Engineer: The target is ribonuclease VapC from a Caldilineaceae bacterium, and the starting design is a 94-residue minibinder.

Target sequence: MTVVDSSVYIAAINAHEPHHEASRRWFEVAVNTGQDIWAPALFLSEVSAAIGRGLENPLLALETVERLRNSSIVRLAPVDINLAERAAAIAARHRIRGCDAIYVALAERLSIPLITLDRQQLTRASTVIATSSPSADCKPTYTHGPT

Starting minibinder: MKKFRITSIFESKDVLKIDKEDLRELYKEINGEDVSEEELERMYKEVVKDREDYEELKEAFKESRENSGGGDVKFDIEAIISFHLIMKILQLLQ

Modelled complex:
Amino acid sequence: MTVVDSSVYIAAINAHEPHHEASRRWFEVAVNTGQDIWAPALFLSEVSAAIGRGLENPLLALETVERLRNSSIVRLAPVDINLAERAAAIAARHRIRGCDAIYVALAERLSIPLITLDRQQLTRASTVIATSSPSADCKPTYTHGPT
Amino acid sequence: MKKFRITSIFESKDVLKIDKEDLRELYKEINGEDVSEEELERMYKEVVKDREDYEELKEAFKESRENSGGGDVKFDIEAIISFHLIMKILQLLQ
């Protein structure tokens, strides 16, 4: 199981992203192996905003989000008050943007890795939870935990 | 060990044109065994239904073509559709 940042999904659906092929392959491998992919519910608003800006078409952005919800590719976790409070602590201690810290808090709650292209998460979240980018040329990273 | 050769079919064929025999080949590649004709028919019907649902998304994109000012190609609707159809097929083959 993994938590995926919206940056990875956006790269996977946009052929002009520098990390498009790696992100698309990451999703293909994850789905083909039956991996549960999680994201906090704000994932939908982030995807909608990115598509809405890129296409200047809010109806298309909303239709894409609805199809994403119906596809079951990503399981959406509610952002309850306890998750938001933990995210606030993470944001303050690790200097991570508030929205990004919610992804880190969810990954910590579920005890599963975070997959992201976001530099702040990559550089600052690894002390909280295993955090990595999608990669087409790396051998699998096995986590035995920090024990 | 060889982890996953997800599919040479997706690399060599337009996923929007995938047919029943392509699904049969994919099933065997992923699961190592032949699919029953009953299950193949079920999977193919779901692929066809999903493809039809994406036709509405394609039509909505045509209405936004006033934004296609030549320099800003941040999103390609075909890439969005192909991603979701590929994911659906992989989920069905589980």
């Amino acid at each position: 199981m993994t938590v995926v940042d919206s940056s990875v999904y956006i790269a996977a659906i946009n052929a002009h992203e520098p990390h498009h092929e790696a992100s698309r392959r990451w999703f293909e491998v994850a789905v083909n192996t039956g991996q549960d992919i999680w994201a906090p519910a704000l994932f939908l608003s982030e995807v909608s905003a990115a598509i809405g800006r890129g296409l200047e078409n809010p109806l298309l952005a909303l239709e894409t989000v609805e199809r994403l919800r119906n596809s079951s590719i990503v399981r959406l976790a509610p952002v309850d008050i306890n998750l938001a409070e933990r995210a606030a602590a993470i944001a303050a201690r690790h200097r991570i943007r508030g929205c990004d810290a919610i992804y880190v808090a969810l990954a910590e709650r579920l005890s599963i890795p975070l997959i992201t292209l976001d530099r702040q998460q990559l550089t600052r979240a690894s002390t909280v939870i295993a955090t990595s980018s999608p990669s087409a040329d790396c051998k699998p990273t096995y986590t035995h935990g920090p024990t | 060990m060889k982890k996953f050769r997800i599919t040479s079919i997706f690399e060599s064929k337009d996923v929007l044109k995938i047919d029943k025999e392509d699904l049969r080949e994919l099933y065997k590649e992923i699961n190592g065994e032949d699919v029953s004709e009953e299950e193949l028919e079920r999977m193919y019907k779901e692929v066809v239904k999903d493809r039809e649902d994406y036709e509405e998304l394609k039509e909505a994109f045509k209405e936004s073509r006033e934004n296609s000012g030549g320099g800003d190609v941040k999103f390609d609707i075909e890439a969005i559709i192909s991603f979701h159809l590929i994911m659906k097929i992989l989920q069905l083959l589980q």

What is the site like?

Analyst: It is mostly helical. Target Tyr9, Ile13, Phe27, Ile51, Leu55 and Leu68 offer hydrophobic surface, alongside charged Arg24, Glu28, Glu56 and Arg67. The binder engages it mainly through helices 3 and 4 and the loop between them. All structures and binding effects here are computed, not measured.

Engineer: What does V73T do in that loop?

Analyst: It is predicted to be neutral. Binder Val73 only grazes target His16, whereas threonine rests against target Leu55. The parent sequence, meaning the best design so far, keeps valine.

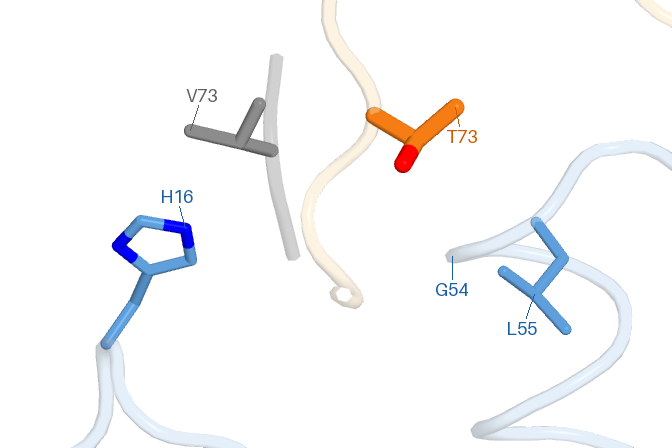
V73T near target His16, Gly54 and Leu55, with the old side chain gray, the new one orange and target residues blue. Only one of the repeated predictions is pictured each time, with dashes for its possible hydrogen bonds; the description keeps to bonds found in a majority of the models.

Engineer: And F75M, in the same loop?

Analyst: This variant ranks higher and becomes the parent sequence. Methionine gives up phenylalanine's contacts with target Ile10 and Ile13, keeps Asn14, Ala50, Ile51, Gly54 and Leu55, and adds a backbone hydrogen bond with Gly54. A flexible side chain may let the loop settle better than a rigid ring does.

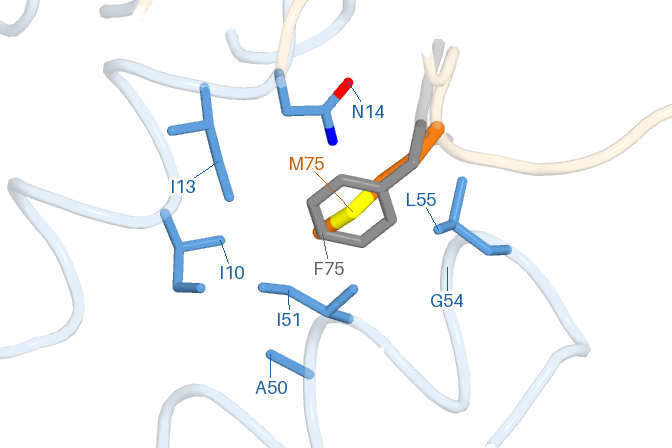
F75M among target Ile10, Ile13, Asn14, Ala50, Ile51, Gly54 and Leu55.

Engineer: What about K74F?

Analyst: The ranking hardly moves, so lysine stays. Both residues hydrogen-bond to target Asn14 and Gly54 through their backbone, which probably makes the side chain secondary.

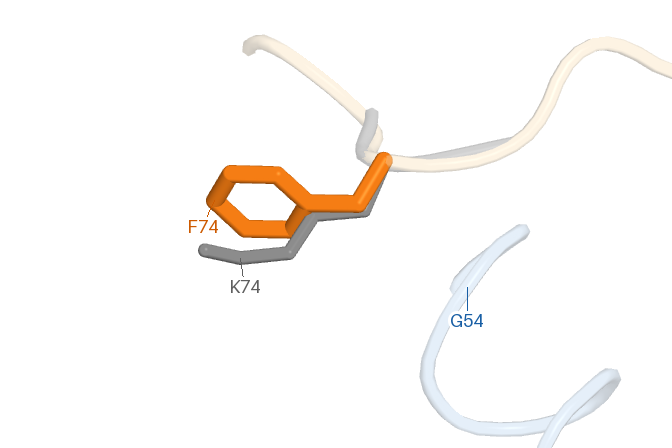
K74F beside target Gly54.

Engineer: How does V73T fare with binder Met75 present?

Analyst: Here it is computed to be favorable and is carried forward. Valine touches target Glu56, while threonine touches both Glu56 and Leu55. Binder Glu11 also regains a salt bridge to target Arg25 that disappeared with F75M. The replacement's value seems to depend on the surrounding loop.

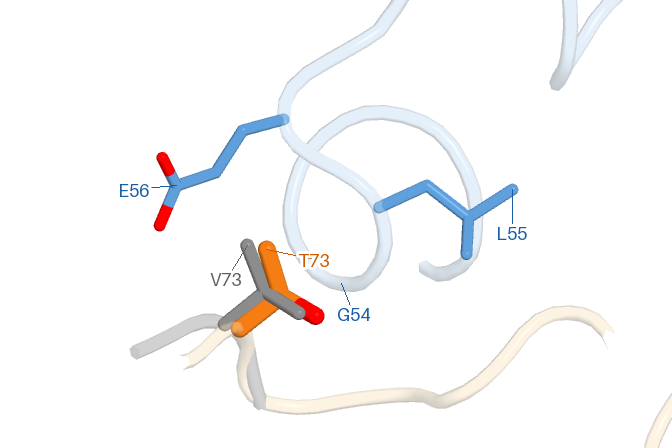
V73T beside target Gly54, Leu55 and Glu56.

Engineer: What happens with R65Y in helix 3?

Analyst: It is expected to hurt, and arginine is retained. Binder Arg65 forms a salt bridge with target Glu56, but tyrosine finds no stable partner. Binder Phe61 and Ile77 also leave target Leu55, suggesting that the charge pair steadies nearby packing.

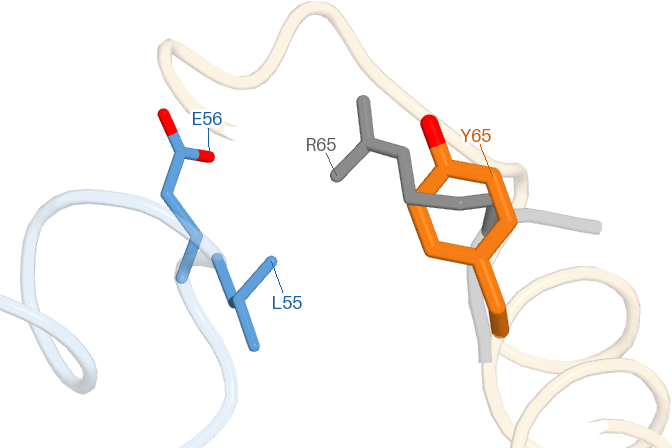
R65Y near target Leu55 and Glu56.

Engineer: And H84N in helix 4?

Analyst: That variant ranks lower and is dropped. Histidine hydrogen-bonds to target Tyr9 and packs against Tyr9 and Leu68. Asparagine merely brushes Tyr9, Thr64 and Arg67, so it is probably too small and polar for this space.

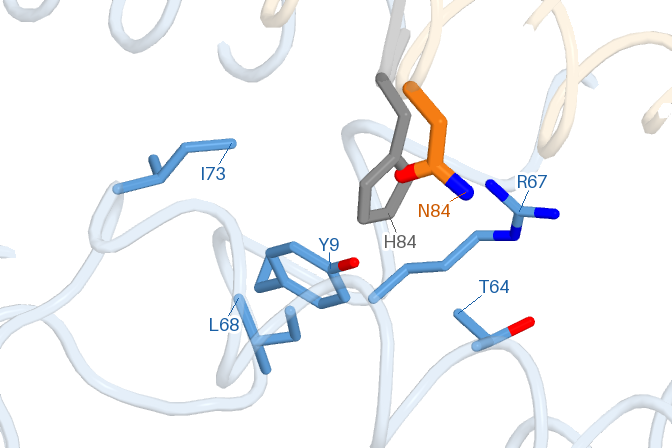
H84N among target Tyr9, Thr64, Arg67, Leu68 and Ile73.

Engineer: How does the combination Y54E/M75F/L90Q do?

Analyst: It is far inferior by the score and is discarded. Binder Glu54 trades tyrosine's packing on target Arg67 for a salt bridge. Phe75 adds contact with target Ile13 and Leu55, while Gln90 keeps target Glu28 but loses leucine's contact with Asn32. Phenylalanine's earlier showing makes it a suspect, but the blame cannot be divided.

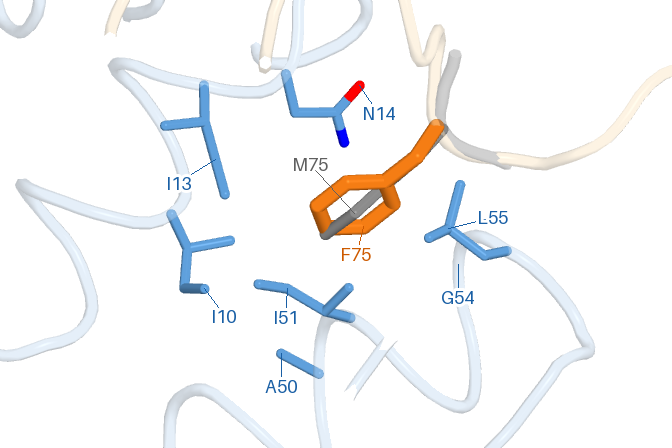
M75F among target Ile10, Ile13, Asn14, Ala50, Ile51, Gly54 and Leu55.

Engineer: What about D53E in helix 3?

Analyst: The prediction is neutral, so aspartate remains. It scarcely reaches target Arg67, and the longer glutamate makes a salt bridge there. Exposure to water may limit what such a pair is worth.

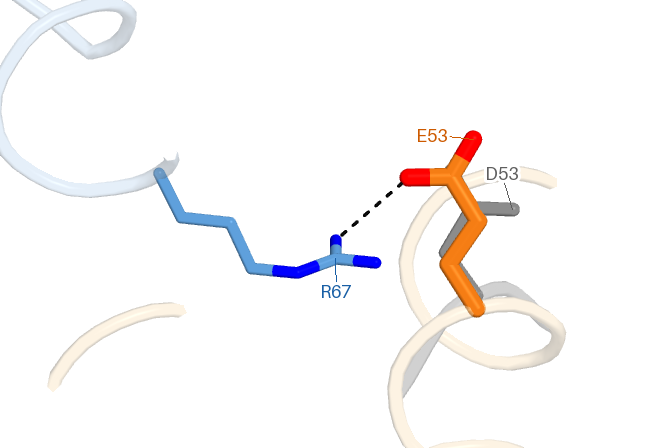
D53E beside target Arg67.

Engineer: And R5E/F83M/L90N?

Analyst: Together they are computed to be strongly unfavorable, and none is kept. Binder position 5 has no lasting target contact either way. Met83 retains phenylalanine's contacts with target Tyr9, Ile13 and Phe27 but loses Ala12. Asn90 leaves target Glu28 and Asn32 for Val31, Ile73 and the Ser71 backbone. The binder shifts as well. Weaker hydrophobic anchoring of helix 4 is plausible, though no replacement is isolated.

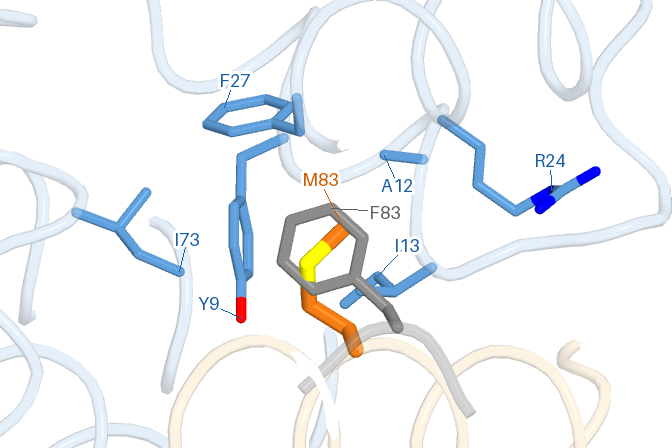
F83M among target Tyr9, Ala12, Ile13, Arg24, Phe27 and Ile73.

Engineer: What does V48S do in helix 3?

Analyst: It ranks about level, and valine stays. Neither side chain holds a contact with the target, which likely explains the indifference.

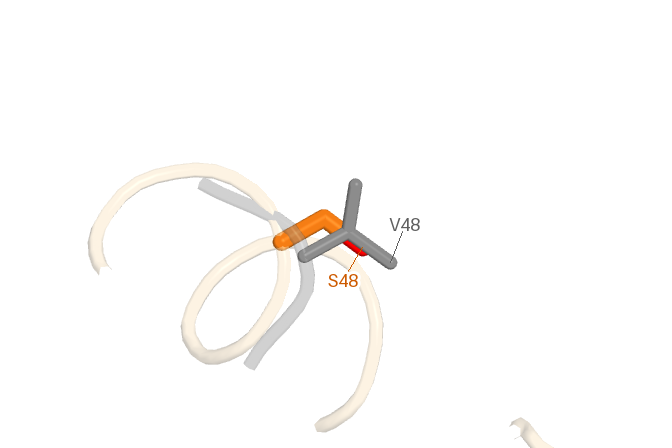
V48S, with no target residue close enough to draw.

Engineer: How about A79S in helix 4?

Analyst: It is predicted to be neutral and is left out. Alanine lightly touches target Ile13 and Ala15, and serine hydrogen-bonds to their backbones. The cost of stripping water from the hydroxyl may offset those bonds.

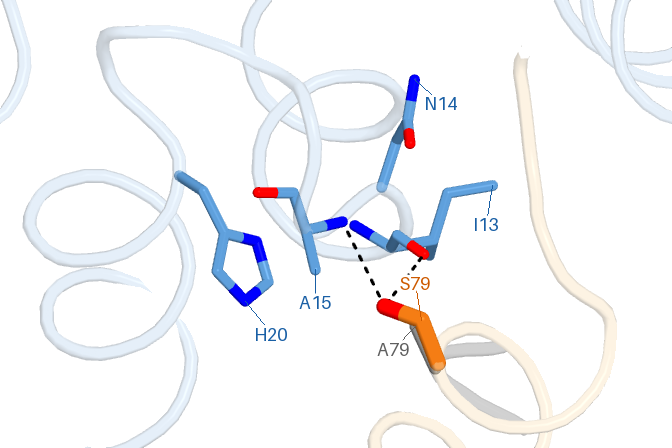
A79S near target Ile13, Asn14, Ala15 and His20.

Engineer: And S64Q in helix 3?

Analyst: It is expected neither to help nor to hurt, so serine remains. Both side chains hydrogen-bond to target Asn57, and the extra length apparently adds little.

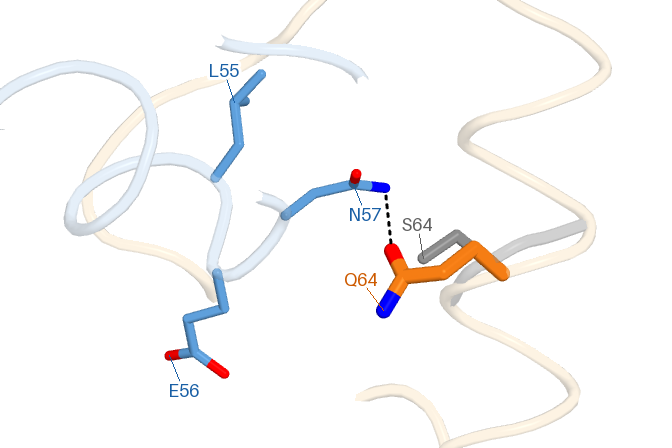
S64Q near target Leu55, Glu56 and Asn57.

Engineer: What comes of T73L?

Analyst: Leucine is predicted to be deleterious, so threonine stays. Both contact target Leu55 and Glu56, but with leucine, binder Ile77 loses target Leu55 and binder His84 loses target Leu68. The larger side chain may disturb how the loop and helix 4 sit.

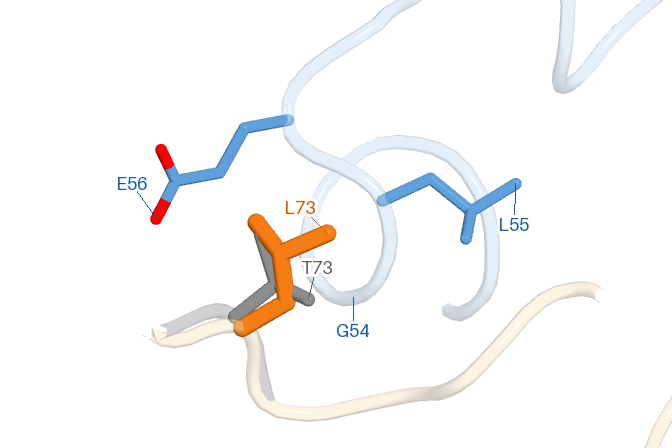
T73L beside target Gly54, Leu55 and Glu56.

Engineer: And I30Q in helix 2?

Analyst: The ranking is essentially unchanged, and isoleucine is kept. It only skims target Asn32, whereas glutamine hydrogen-bonds to that residue's side chain and backbone. Binder Leu57 meanwhile loses target Leu60, perhaps cancelling any gain.

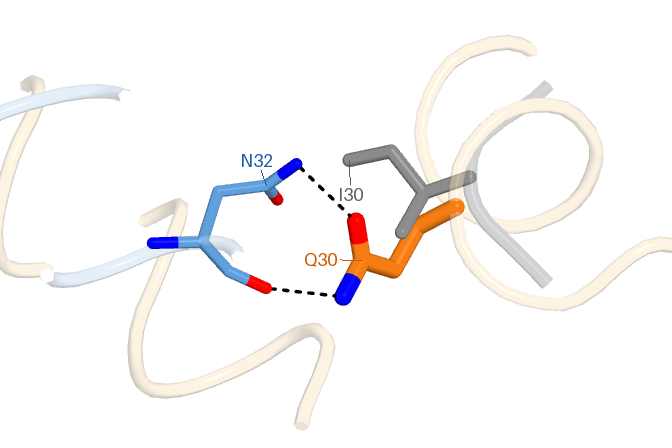
I30Q beside target Asn32.

Engineer: What about F4D/A79S/H84M?

Analyst: This variant is superior by the score and becomes the parent sequence. In helix 1, Asp4 gives up phenylalanine's faint contacts with target Asn32 and Tyr142. Ser79 again bonds to the target Ile13 and Ala15 backbones, and now also engages Asn14 and Arg24. Met84 loses histidine's hydrogen bond to target Tyr9 but packs against Arg67 and Leu68. Nearby, binder Asp76 and Ile80 gain backbone hydrogen bonds to target Asn14 and Ile13.

Since A79S alone is neutral, the gain presumably needs another of these replacements, but none can take the credit. The Tyr9 bond at least looks dispensable when a long nonpolar side chain occupies position 84.

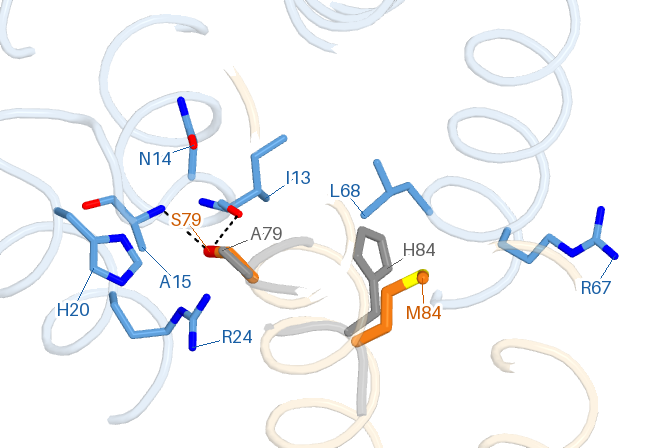
A79S and H84M near target Ile13, Asn14, Ala15, His20, Arg24, Arg67 and Leu68.

Engineer: And Q91K in helix 4?

Analyst: It is computed to make little difference, so glutamine stays. Both hydrogen-bond to the target Ser71 backbone, and lysine's added contact with target Val31 brings no clear benefit.

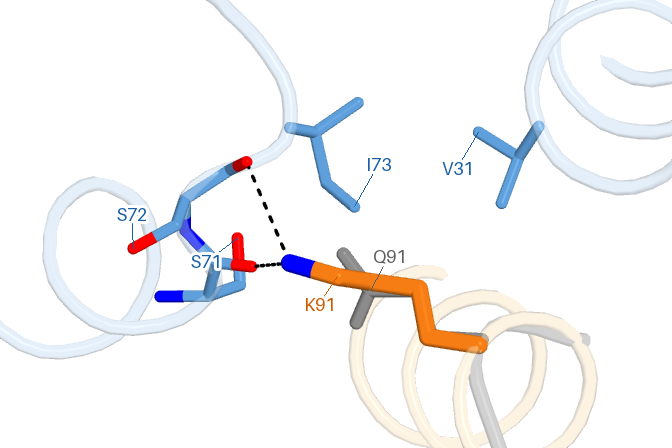
Q91K near target Val31, Ser71, Ser72 and Ile73.

Engineer: Which design is best overall?

Analyst: The one carrying F4D/V73T/F75M/A79S/H84M. It ranks far higher than the start, and its interface is predicted with confidence.

Final minibinder: MKKDRITSIFESKDVLKIDKEDLRELYKEINGEDVSEEELERMYKEVVKDREDYEELKEAFKESRENSGGGDTKMDIESIISFMLIMKILQLLQ

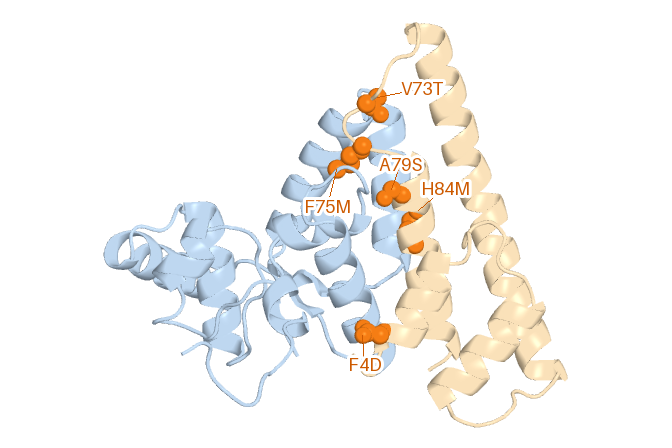
The whole final complex, with the target pale blue, the binder pale orange and side chains that differ from the start as orange spheres.

Engineer: So what does this target want from a binder?

Analyst: The predictions favor a close-fitting loop followed by a helix with a hydrophobic face. In the loop, that means threonine at binder position 73 and flexible methionine at 75, against target Ala50, Ile51 and Gly54, with backbone hydrogen bonds to target Asn14 and Gly54.

Along helix 4, the best model places binder Ile80 and aromatic Phe83 on the target patch around Ile13, Met84 on target Leu68, and Met87 and Leu90 near target Glu28. Small, polar Ser79 meets the target backbone. In helix 3, the predictions favor a positive side chain at 65 facing target Glu56.

They disfavor leucine at 73, phenylalanine at 75, asparagine at 84 and tyrosine at 65. Replacing Phe83 or making position 90 polar is suspect, though only from combined variants. An extra hydrogen bond or salt bridge alone, as at binder positions 30, 53 and 79, brings little predicted gain.